# Side-chain swaps in an antibody Fv against UPF0235 protein E6J72_11865

The target, UPF0235 protein E6J72_11865 from a Deltaproteobacteria bacterium: MTAGDVKRAVLHVRVVPRAARAALTRDQAGRWRAHVTAPPIDGAANRALVALLADRLGLPKRAFALLRGERGRDKIVAVEGASAAEIDTRLGDVVSRVDKTPRRG

The starting antibody Fv: VH: EVQLVESGGGLVRPGRSLRLSCTVSGFTSDDYFMSWVRQAPGKGLEWISFILRWGNYVTKEYAASVKGRFTISRDDSKNIAYLQMNSLKTEDTAVYYCTRDKSVRRDGEIYFVMDVWGQGTTVTVSS VL: DIQMTQSPSSLSASVGDRVTITCRTSQDIDSVLAWYQQKPGKAPKLLIFDADKLHTGVPSRFSGSGSGTVFTLTISSLQPEDFAAYYCQQGYDIPRTFGQGTRLEIK

The two are predicted to dock like this:
Amino acid sequence: MTAGDVKRAVLHVRVVPRAARAALTRDQAGRWRAHVTAPPIDGAANRALVALLADRLGLPKRAFALLRGERGRDKIVAVEGASAAEIDTRLGDVVSRVDKTPRRG
Amino acid sequence: EVQLVESGGGLVRPGRSLRLSCTVSGFTSDDYFMSWVRQAPGKGLEWISFILRWGNYVTKEYAASVKGRFTISRDDSKNIAYLQMNSLKTEDTAVYYCTRDKSVRRDGEIYFVMDVWGQGTTVTVSS
Amino acid sequence: DIQMTQSPSSLSASVGDRVTITCRTSQDIDSVLAWYQQKPGKAPKLLIFDADKLHTGVPSRFSGSGSGTVFTLTISSLQPEDFAAYYCQQGYDIPRTFGQGTRLEIK
Repeated sequence: MTAGDVKRAVLHVRVVPRAARAALTRDQAGRWRAHVTAPPIDGAANRALVALLADRLGLPKRAFALLRGERGRDKIVAVEGASAAEIDTRLGDVVSRVDKTPRRG
Repeated sequence: EVQLVESGGGLVRPGRSLRLSCTVSGFTSDDYFMSWVRQAPGKGLEWISFILRWGNYVTKEYAASVKGRFTISRDDSKNIAYLQMNSLKTEDTAVYYCTRDKSVRRDGEIYFVMDVWGQGTTVTVSS
Repeated sequence: DIQMTQSPSSLSASVGDRVTITCRTSQDIDSVLAWYQQKPGKAPKLLIFDADKLHTGVPSRFSGSGSGTVFTLTISSLQPEDFAAYYCQQGYDIPRTFGQGTRLEIK
């Protein structure tokens, strides 16, 4: 697979594990938080993150993968099959639908 | 195939600066992951820096031994990667290799492995 | 930093021997481990990635195994061109780190 055949983007997301319910919210700094019910154990939170993003952005799970080699709580999620502009549009739709999250971490 | 050729090595005195170049040829993509790895005489390999581009995301990292003194960069229009080395010390004496990584997808993660290496350029820092 | 320790540091062997080199890591790196071969005066070459995947063009006598903190590189029947230095390297976390190397010499 070559880069010319596939659009690529990233998502900067902080994962909040053991959340009461799954949600994708925006903090005061404009950064995305992914609230997952899964525990912060190895792959469980990562799989939950991929599932949440696929569901809320309307893209297949295989479009998403975590970039290894990053540090900290802020995750870099690689996206294949969508441009940065397409991702921005889909995130805008999420904000329009998800206005009920009571807390922003 | 992708080929990498380093240049810019030489003999310099401590405290001076040197810029290494890594010319990329062959089939390439807009996205890249490139590293500099060095090897002191008779010693093992030490990763010192990488630059990654994925879509419009660009990031750089450095080993503690060079952070603040070395800067990695890339001129995409020329397909040249650079390592600017400032405040050189005798312990920076090494053969410097540039590398290109391929991406490997595994179980919801992407990581990188150095699959193409240049021939190396020698930097000697001596009084 | 993730520390990588190879054993043995050097090894003498004969053509036709089976050789095993071990790499131990200071923390769990899943399977994000690569093996490189380096001949004197030459750049390293990738042999194995993802612990057990053979890079394109590498002879099938090379194999890798392991996960977590213990990994092995095996050469099933040593050939004259296999006398070289071998390095393991983790790509799990920053900084990327190499083992100290294993020098394989002809007996």

The site spans target strands carrying Arg8 to His12, Phe64 to Arg68, and Ile76 to Glu80. Beside them lie a loop with Glu70 and Arg71, and helical residues including Asn46, Arg47, Val50 and Arg62.

Antibody residues take the prefix H: (heavy) or L: (light), target residues take none, and numbering runs sequentially along each chain. All structures and binding effects here are computed predictions, not measurements. Each round tests one swap against the baseline, the best design so far.

## H:p.Trp54Lys

Can lysine stand in for tryptophan in CDR-H2? H:Trp54 rests against Arg8, Ala9, Val10, Ala78 and Glu80, and hydrogen-bonds to the Ala9 backbone.

The swap is predicted to destabilize the complex severely and is dropped. No reliable pose emerges, probably because a thin, charged chain cannot cover the surface that the broad indole ring does.

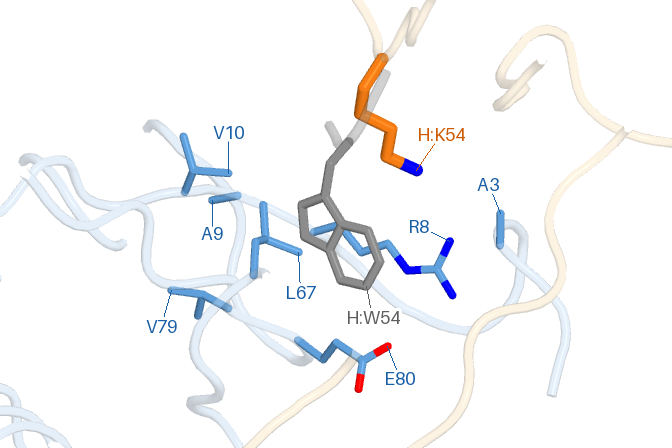
H:p.Trp54Lys overlaid on the baseline pose near Arg8, Ala9, Val10 and Glu80, with the old side chain gray, the new one orange and target residues blue. Dashes in these pictures mark polar contacts in a single prediction; the text follows the consensus of the predictions, so the two can differ.

## L:p.Tyr92His

Does ring size matter in CDR-L3? L:Tyr92 lies against Arg68 and hydrogen-bonds to it.

Predicted binding is about the same, so tyrosine stays. Histidine makes both contacts, suggesting that either polar ring can serve.

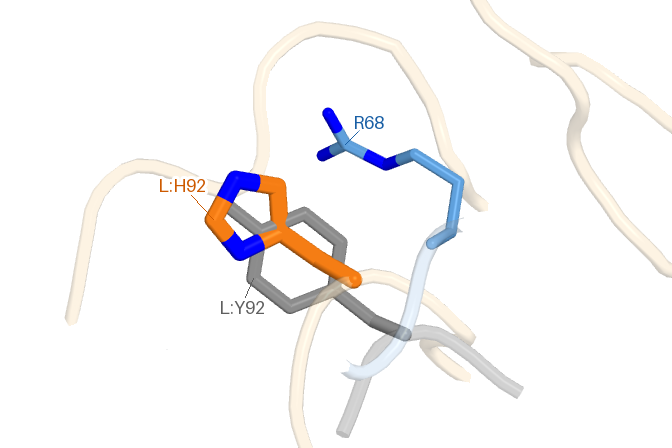
L:p.Tyr92His beside Arg68.

## H:p.Tyr57His

What does the same exchange do in CDR-H2? H:Tyr57 touches Val10, His12 and Ile76.

This variant is less likely to bind, by the model, and is set aside. Its pose is uncertain, but a smaller, more polar ring plausibly suits the greasy valine and isoleucine less well.

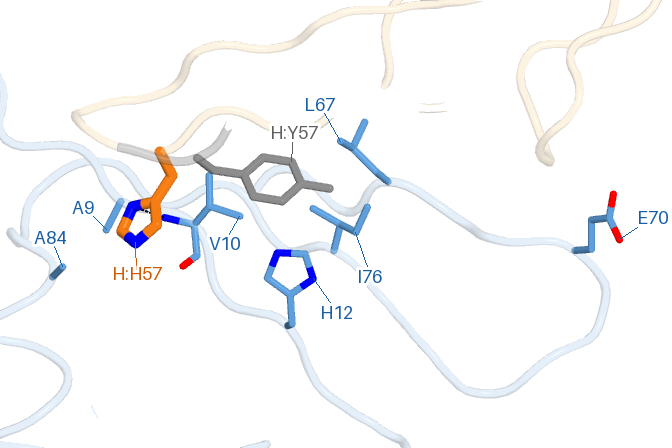
H:p.Tyr57His with Val10, His12, Leu67 and Ile76.

## H:p.Glu109Arg

What happens when a CDR-H3 charge is reversed? H:Glu109 hydrogen-bonds to Asn46 and lies against Arg68, forming a salt bridge.

The reversal is predicted to boost binding and becomes the baseline. H:Arg109 contacts Leu66 and Glu70, making a salt bridge with the latter. Meanwhile, Arg68 gains hydrogen bonds from H:Tyr57 and H:Thr59, and L:Tyr92 meets Glu70. The benefit may come from pairing with Glu70 while freeing Arg68 for other partners.

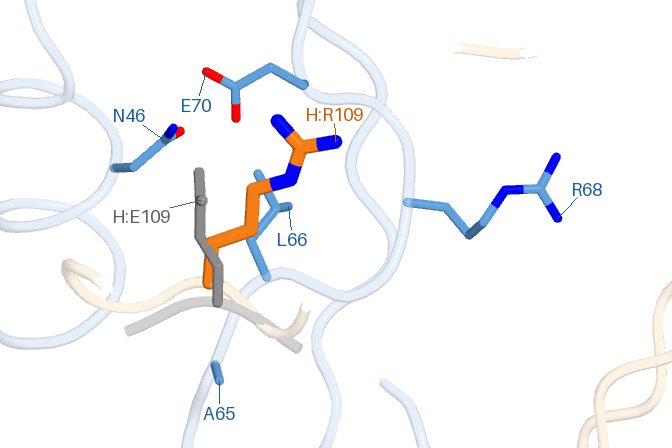
H:p.Glu109Arg among Asn46, Leu66, Arg68 and Glu70.

## L:p.Ile94Thr

How does a smaller, polar residue fare in CDR-L3? In the new baseline, L:Ile94 only grazes Arg68.

The two designs are about level by the score, and isoleucine remains. Threonine makes no lasting target contact, but there was apparently little to lose.

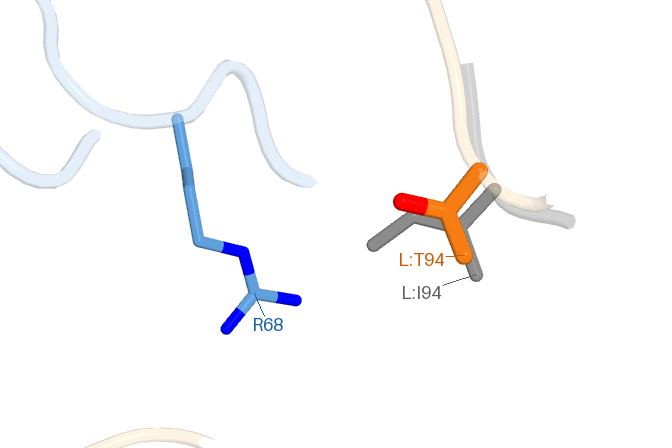
L:p.Ile94Thr near Arg68.

## H:p.Ile110Leu

Does side-chain branching matter here in CDR-H3? H:Ile110 sits against Ala65, and its backbone hydrogen-bonds to that of Leu66.

Predicted binding hardly moves, and the swap is not kept. Leucine preserves both interactions, as its similar size would suggest. Elsewhere, H:Asp31 loses its contact and salt bridge with Arg8 at no evident cost.

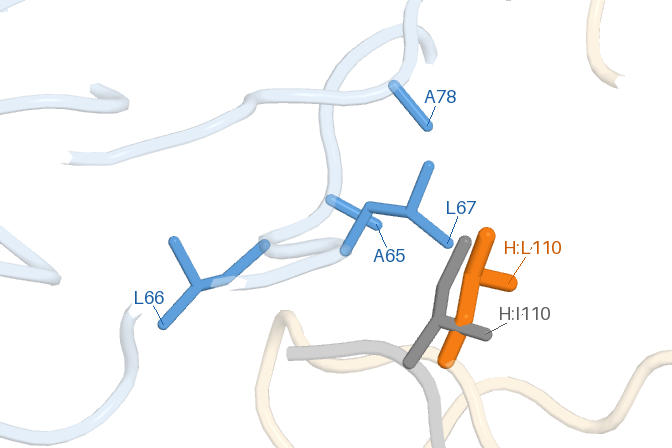
H:p.Ile110Leu with Ala65, Leu66 and Leu67.

## H:p.Gly55Lys

Is there room for a side chain next to H:Trp54? H:Gly55 only brushes Arg8.

The variant is far inferior by the score and is discarded. With no dependable pose, contacts cannot explain why. Lysine might repel Arg8, or the loop might need a backbone shape that glycine adopts most easily.

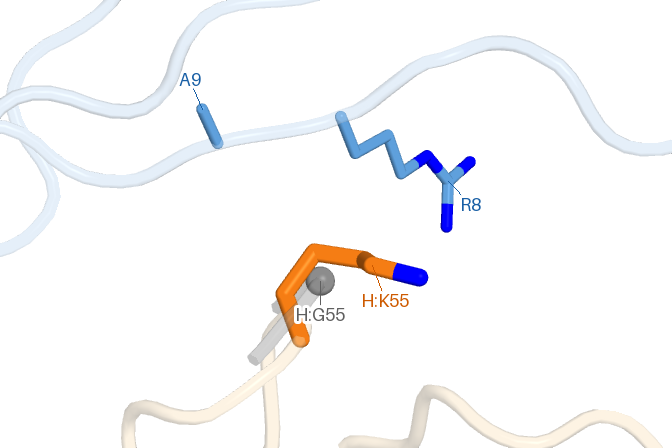
H:p.Gly55Lys near Arg8 and Ala9.

## H:p.Arg109Ile

Can a hydrophobic residue take this CDR-H3 position? H:Arg109 touches Leu66 and Glu70 and forms a salt bridge with Glu70.

The swap is predicted to diminish binding, so arginine stays. Isoleucine still reaches Leu66, but the Glu70 interactions vanish, as do the hydrogen bonds from H:Tyr57 and H:Thr59 to Arg68. Hydrophobic contact alone seems unable to replace a long, positive side chain.

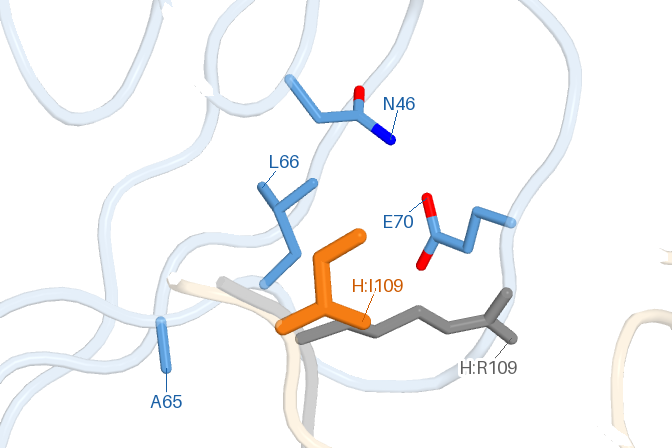
H:p.Arg109Ile with Leu66 and Glu70.

## H:p.Tyr57Lys

How does a flexible, charged chain compare with this ring? H:Tyr57 now lies against Val10, Leu67 and Ile76, and hydrogen-bonds to Arg68.

Lysine is predicted to destabilize the complex and is not adopted. It retains only Val10, and the pose shifts. New contacts form, including H:Phe112 with Ala78, but others break, including the backbone hydrogen bond between H:Gly108 and Leu66. Together with the histidine result, this suggests that the patch prefers a large, mostly nonpolar ring.

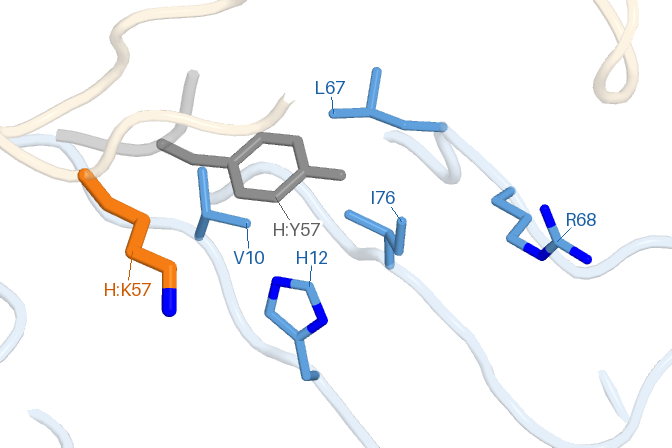
H:p.Tyr57Lys with Val10, Leu67, Arg68 and Ile76.

## H:p.Leu52Pro

What does proline do within CDR-H2? H:Leu52 nestles against Leu67.

By the model, the variant is less likely to bind, and leucine stays. Proline has no persistent target contact. The H:Tyr57 and H:Thr59 hydrogen bonds to Arg68 also disappear, and H:Arg109 leaves Leu66. Proline may both remove a hydrophobic contact and distort the loop.

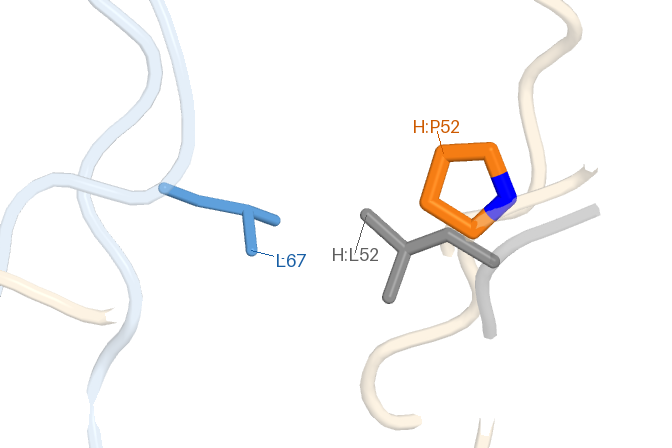
H:p.Leu52Pro beside Leu67.

## H:p.Trp54Gln

Can a neutral hydrogen-bond donor replace tryptophan? In this baseline, H:Trp54 touches Arg8, Ala9, Val10, Leu67, Ala78 and Glu80, and hydrogen-bonds to the backbones of Ala9 and Val79.

Predicted binding falls sharply, and the swap is dropped. The model finds no convincing pose. Glutamine can donate hydrogen bonds, so the likelier deficit is the ring's bulk and flat surface.

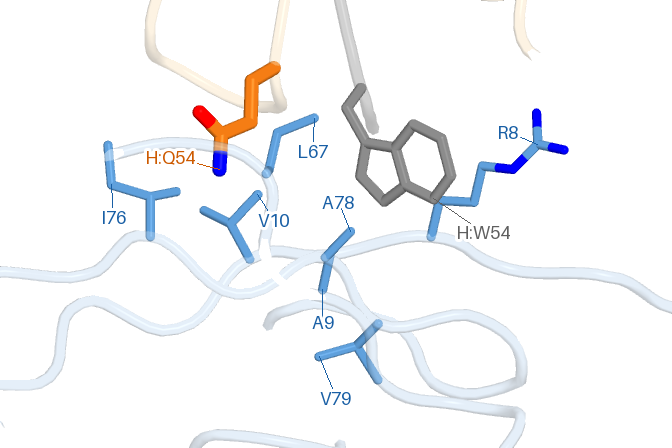
H:p.Trp54Gln overlaid on the baseline pose near Ala9, Val10, Leu67 and Val79.

## H:p.Gly108Ile

What comes of replacing a CDR-H3 glycine with a bulky residue? H:Gly108 contributes only a backbone hydrogen bond to the Leu66 backbone.

The swap is predicted to stabilize the complex and joins the baseline. Isoleucine keeps that bond and reaches Asn46, Arg47 and Val50, while H:Arg105 settles against Arg62. Covering this helical surface probably outweighs the loss of the H:Tyr57 hydrogen bond to Arg68 and the H:Arg105 salt bridge with Glu80.

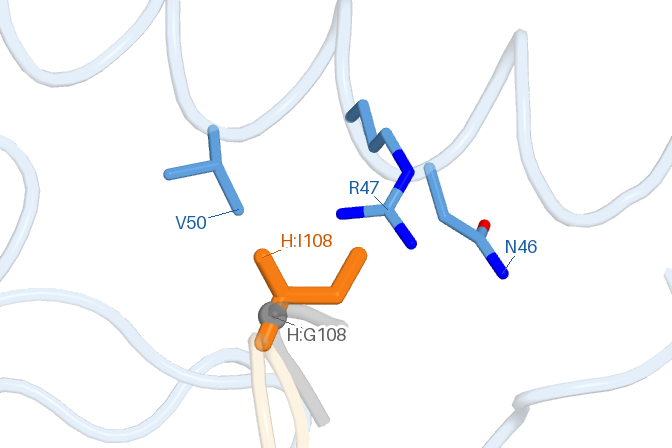
H:p.Gly108Ile with Asn46, Arg47 and Val50.

## H:p.Ile110Leu

Does leucine behave differently with H:Ile108 nearby? H:Ile110 still touches Ala65 and pairs with the Leu66 backbone.

The model again sees little difference in binding, so isoleucine remains. Leucine keeps the backbone bond but loses Ala65, and H:Arg109 no longer lies against Glu70. The backbone pairing may matter more here than exact side-chain shape.

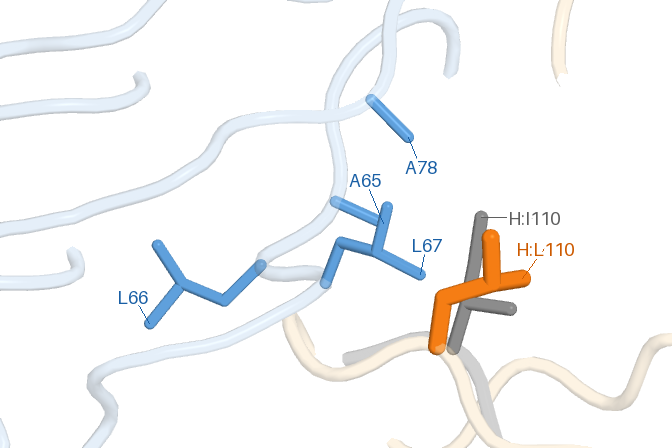
H:p.Ile110Leu with Ala65, Leu66, Leu67 and Ala78.

## H:p.Ser103Pro

How does CDR-H3 respond to a more rigid residue? H:Ser103 has no regular contact with the target.

Predicted binding is essentially unchanged, and serine stays. Proline makes no lasting contact either, and the loop seems to accommodate it.

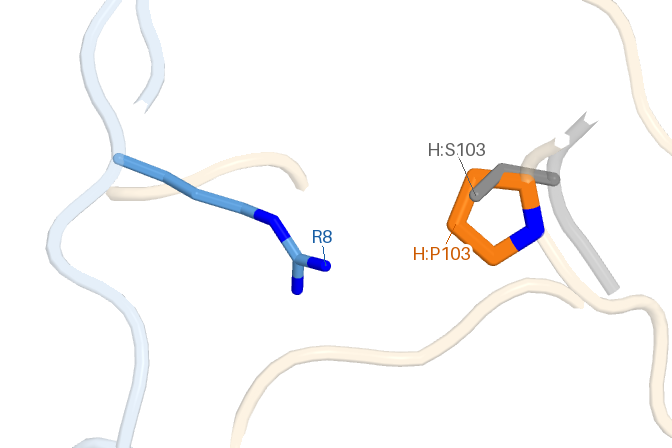
H:p.Ser103Pro, shown with Arg8.

## L:p.Gln27Lys

What does a positive charge do in CDR-L1? L:Gln27 makes only glancing contact with Arg71.

The variant roughly ties the baseline by the score and is not carried forward. Lysine lies against Arg71, bringing like charges together. L:Asp93 gains a salt bridge with Arg71 and H:Tyr57 regains its hydrogen bond to Arg68, while H:Arg109 loses its bridge to Glu70. These changes may cancel out.

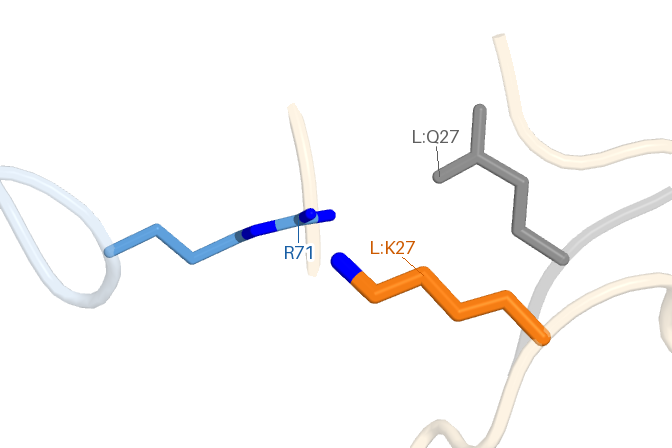
L:p.Gln27Lys beside Arg71.

## H:p.Arg109Lys

Are the two basic residues interchangeable here? H:Arg109 contacts Leu66 and Glu70, with a salt bridge to the latter.

By the model, the variant is about as likely to bind, and arginine is retained. Lysine loses Leu66 but keeps the Glu70 contact and bridge. Since glutamate and isoleucine both fare worse than arginine, positive charge looks like the useful feature.

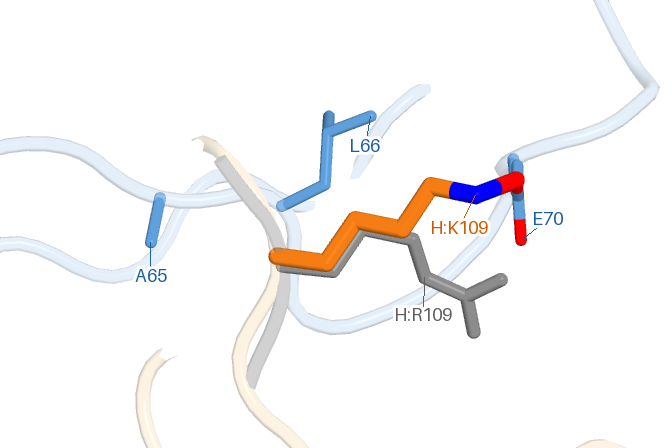
H:p.Arg109Lys with Leu66 and Glu70.

## H:p.Trp54Glu

Could an acid suit a position so close to Arg8? H:Trp54 still covers Arg8, Ala9, Val10, Leu67, Ala78 and Glu80, with hydrogen bonds to the Ala9 and Val79 backbones.

Glutamate is predicted to diminish binding greatly and is rejected. No trustworthy pose results. Positive, neutral and negative replacements all fare much worse, pointing to the missing indole as the common cause.

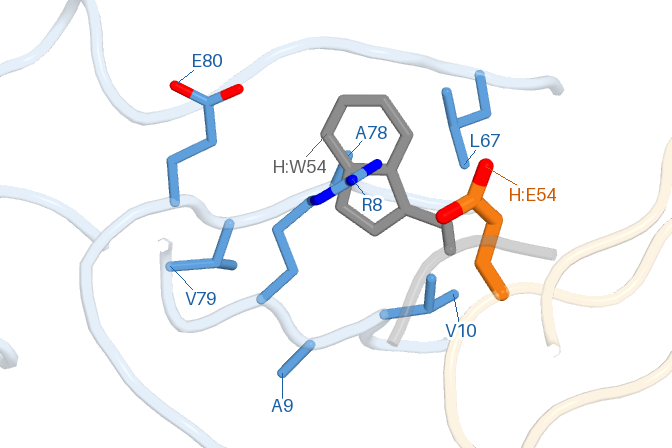
H:p.Trp54Glu with Arg8, Val10, Leu67 and Glu80.

## The resulting design

The best design combines H:p.Glu109Arg and H:p.Gly108Ile. It is far superior to the start by the score, though its predicted interface is only moderately confident.

Its sequence: VH: EVQLVESGGGLVRPGRSLRLSCTVSGFTSDDYFMSWVRQAPGKGLEWISFILRWGNYVTKEYAASVKGRFTISRDDSKNIAYLQMNSLKTEDTAVYYCTRDKSVRRDIRIYFVMDVWGQGTTVTVSS VL: DIQMTQSPSSLSASVGDRVTITCRTSQDIDSVLAWYQQKPGKAPKLLIFDADKLHTGVPSRFSGSGSGTVFTLTISSLQPEDFAAYYCQQGYDIPRTFGQGTRLEIK

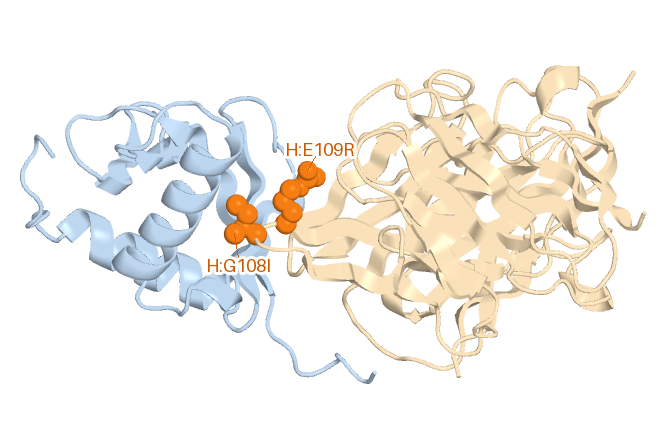
The final complex, with the target pale blue, the binder pale orange and side chains that differ from the start as orange spheres.

## What this target wants

The predictions favor a large aromatic anchor on the strand surface around Val10 and Leu67. H:Trp54 supplies it, with hydrogen bonds to the target backbone, supported by the ring of H:Tyr57 and the hydrophobic H:Leu52.

In CDR-H3, they favor backbone pairing with Leu66 through H:108 and H:110. The preferred side chains are a hydrophobic isoleucine at H:108 against Asn46, Arg47 and Val50, arginine or lysine at H:109 facing Glu70, and isoleucine or leucine at H:110. The final model also pairs H:Asp31 with Arg8, H:Glu61 with Arg68 and H:Asp107 with Arg47, though no round swaps these acids.

The changes to avoid, by the model, are smaller polar or charged residues at H:54 and H:57, lysine in place of H:Gly55, proline at H:52, and giving up the positive charge at H:109. Positions H:103, L:27, L:92 and L:94 each tolerate the one swap tried, without a predicted gain.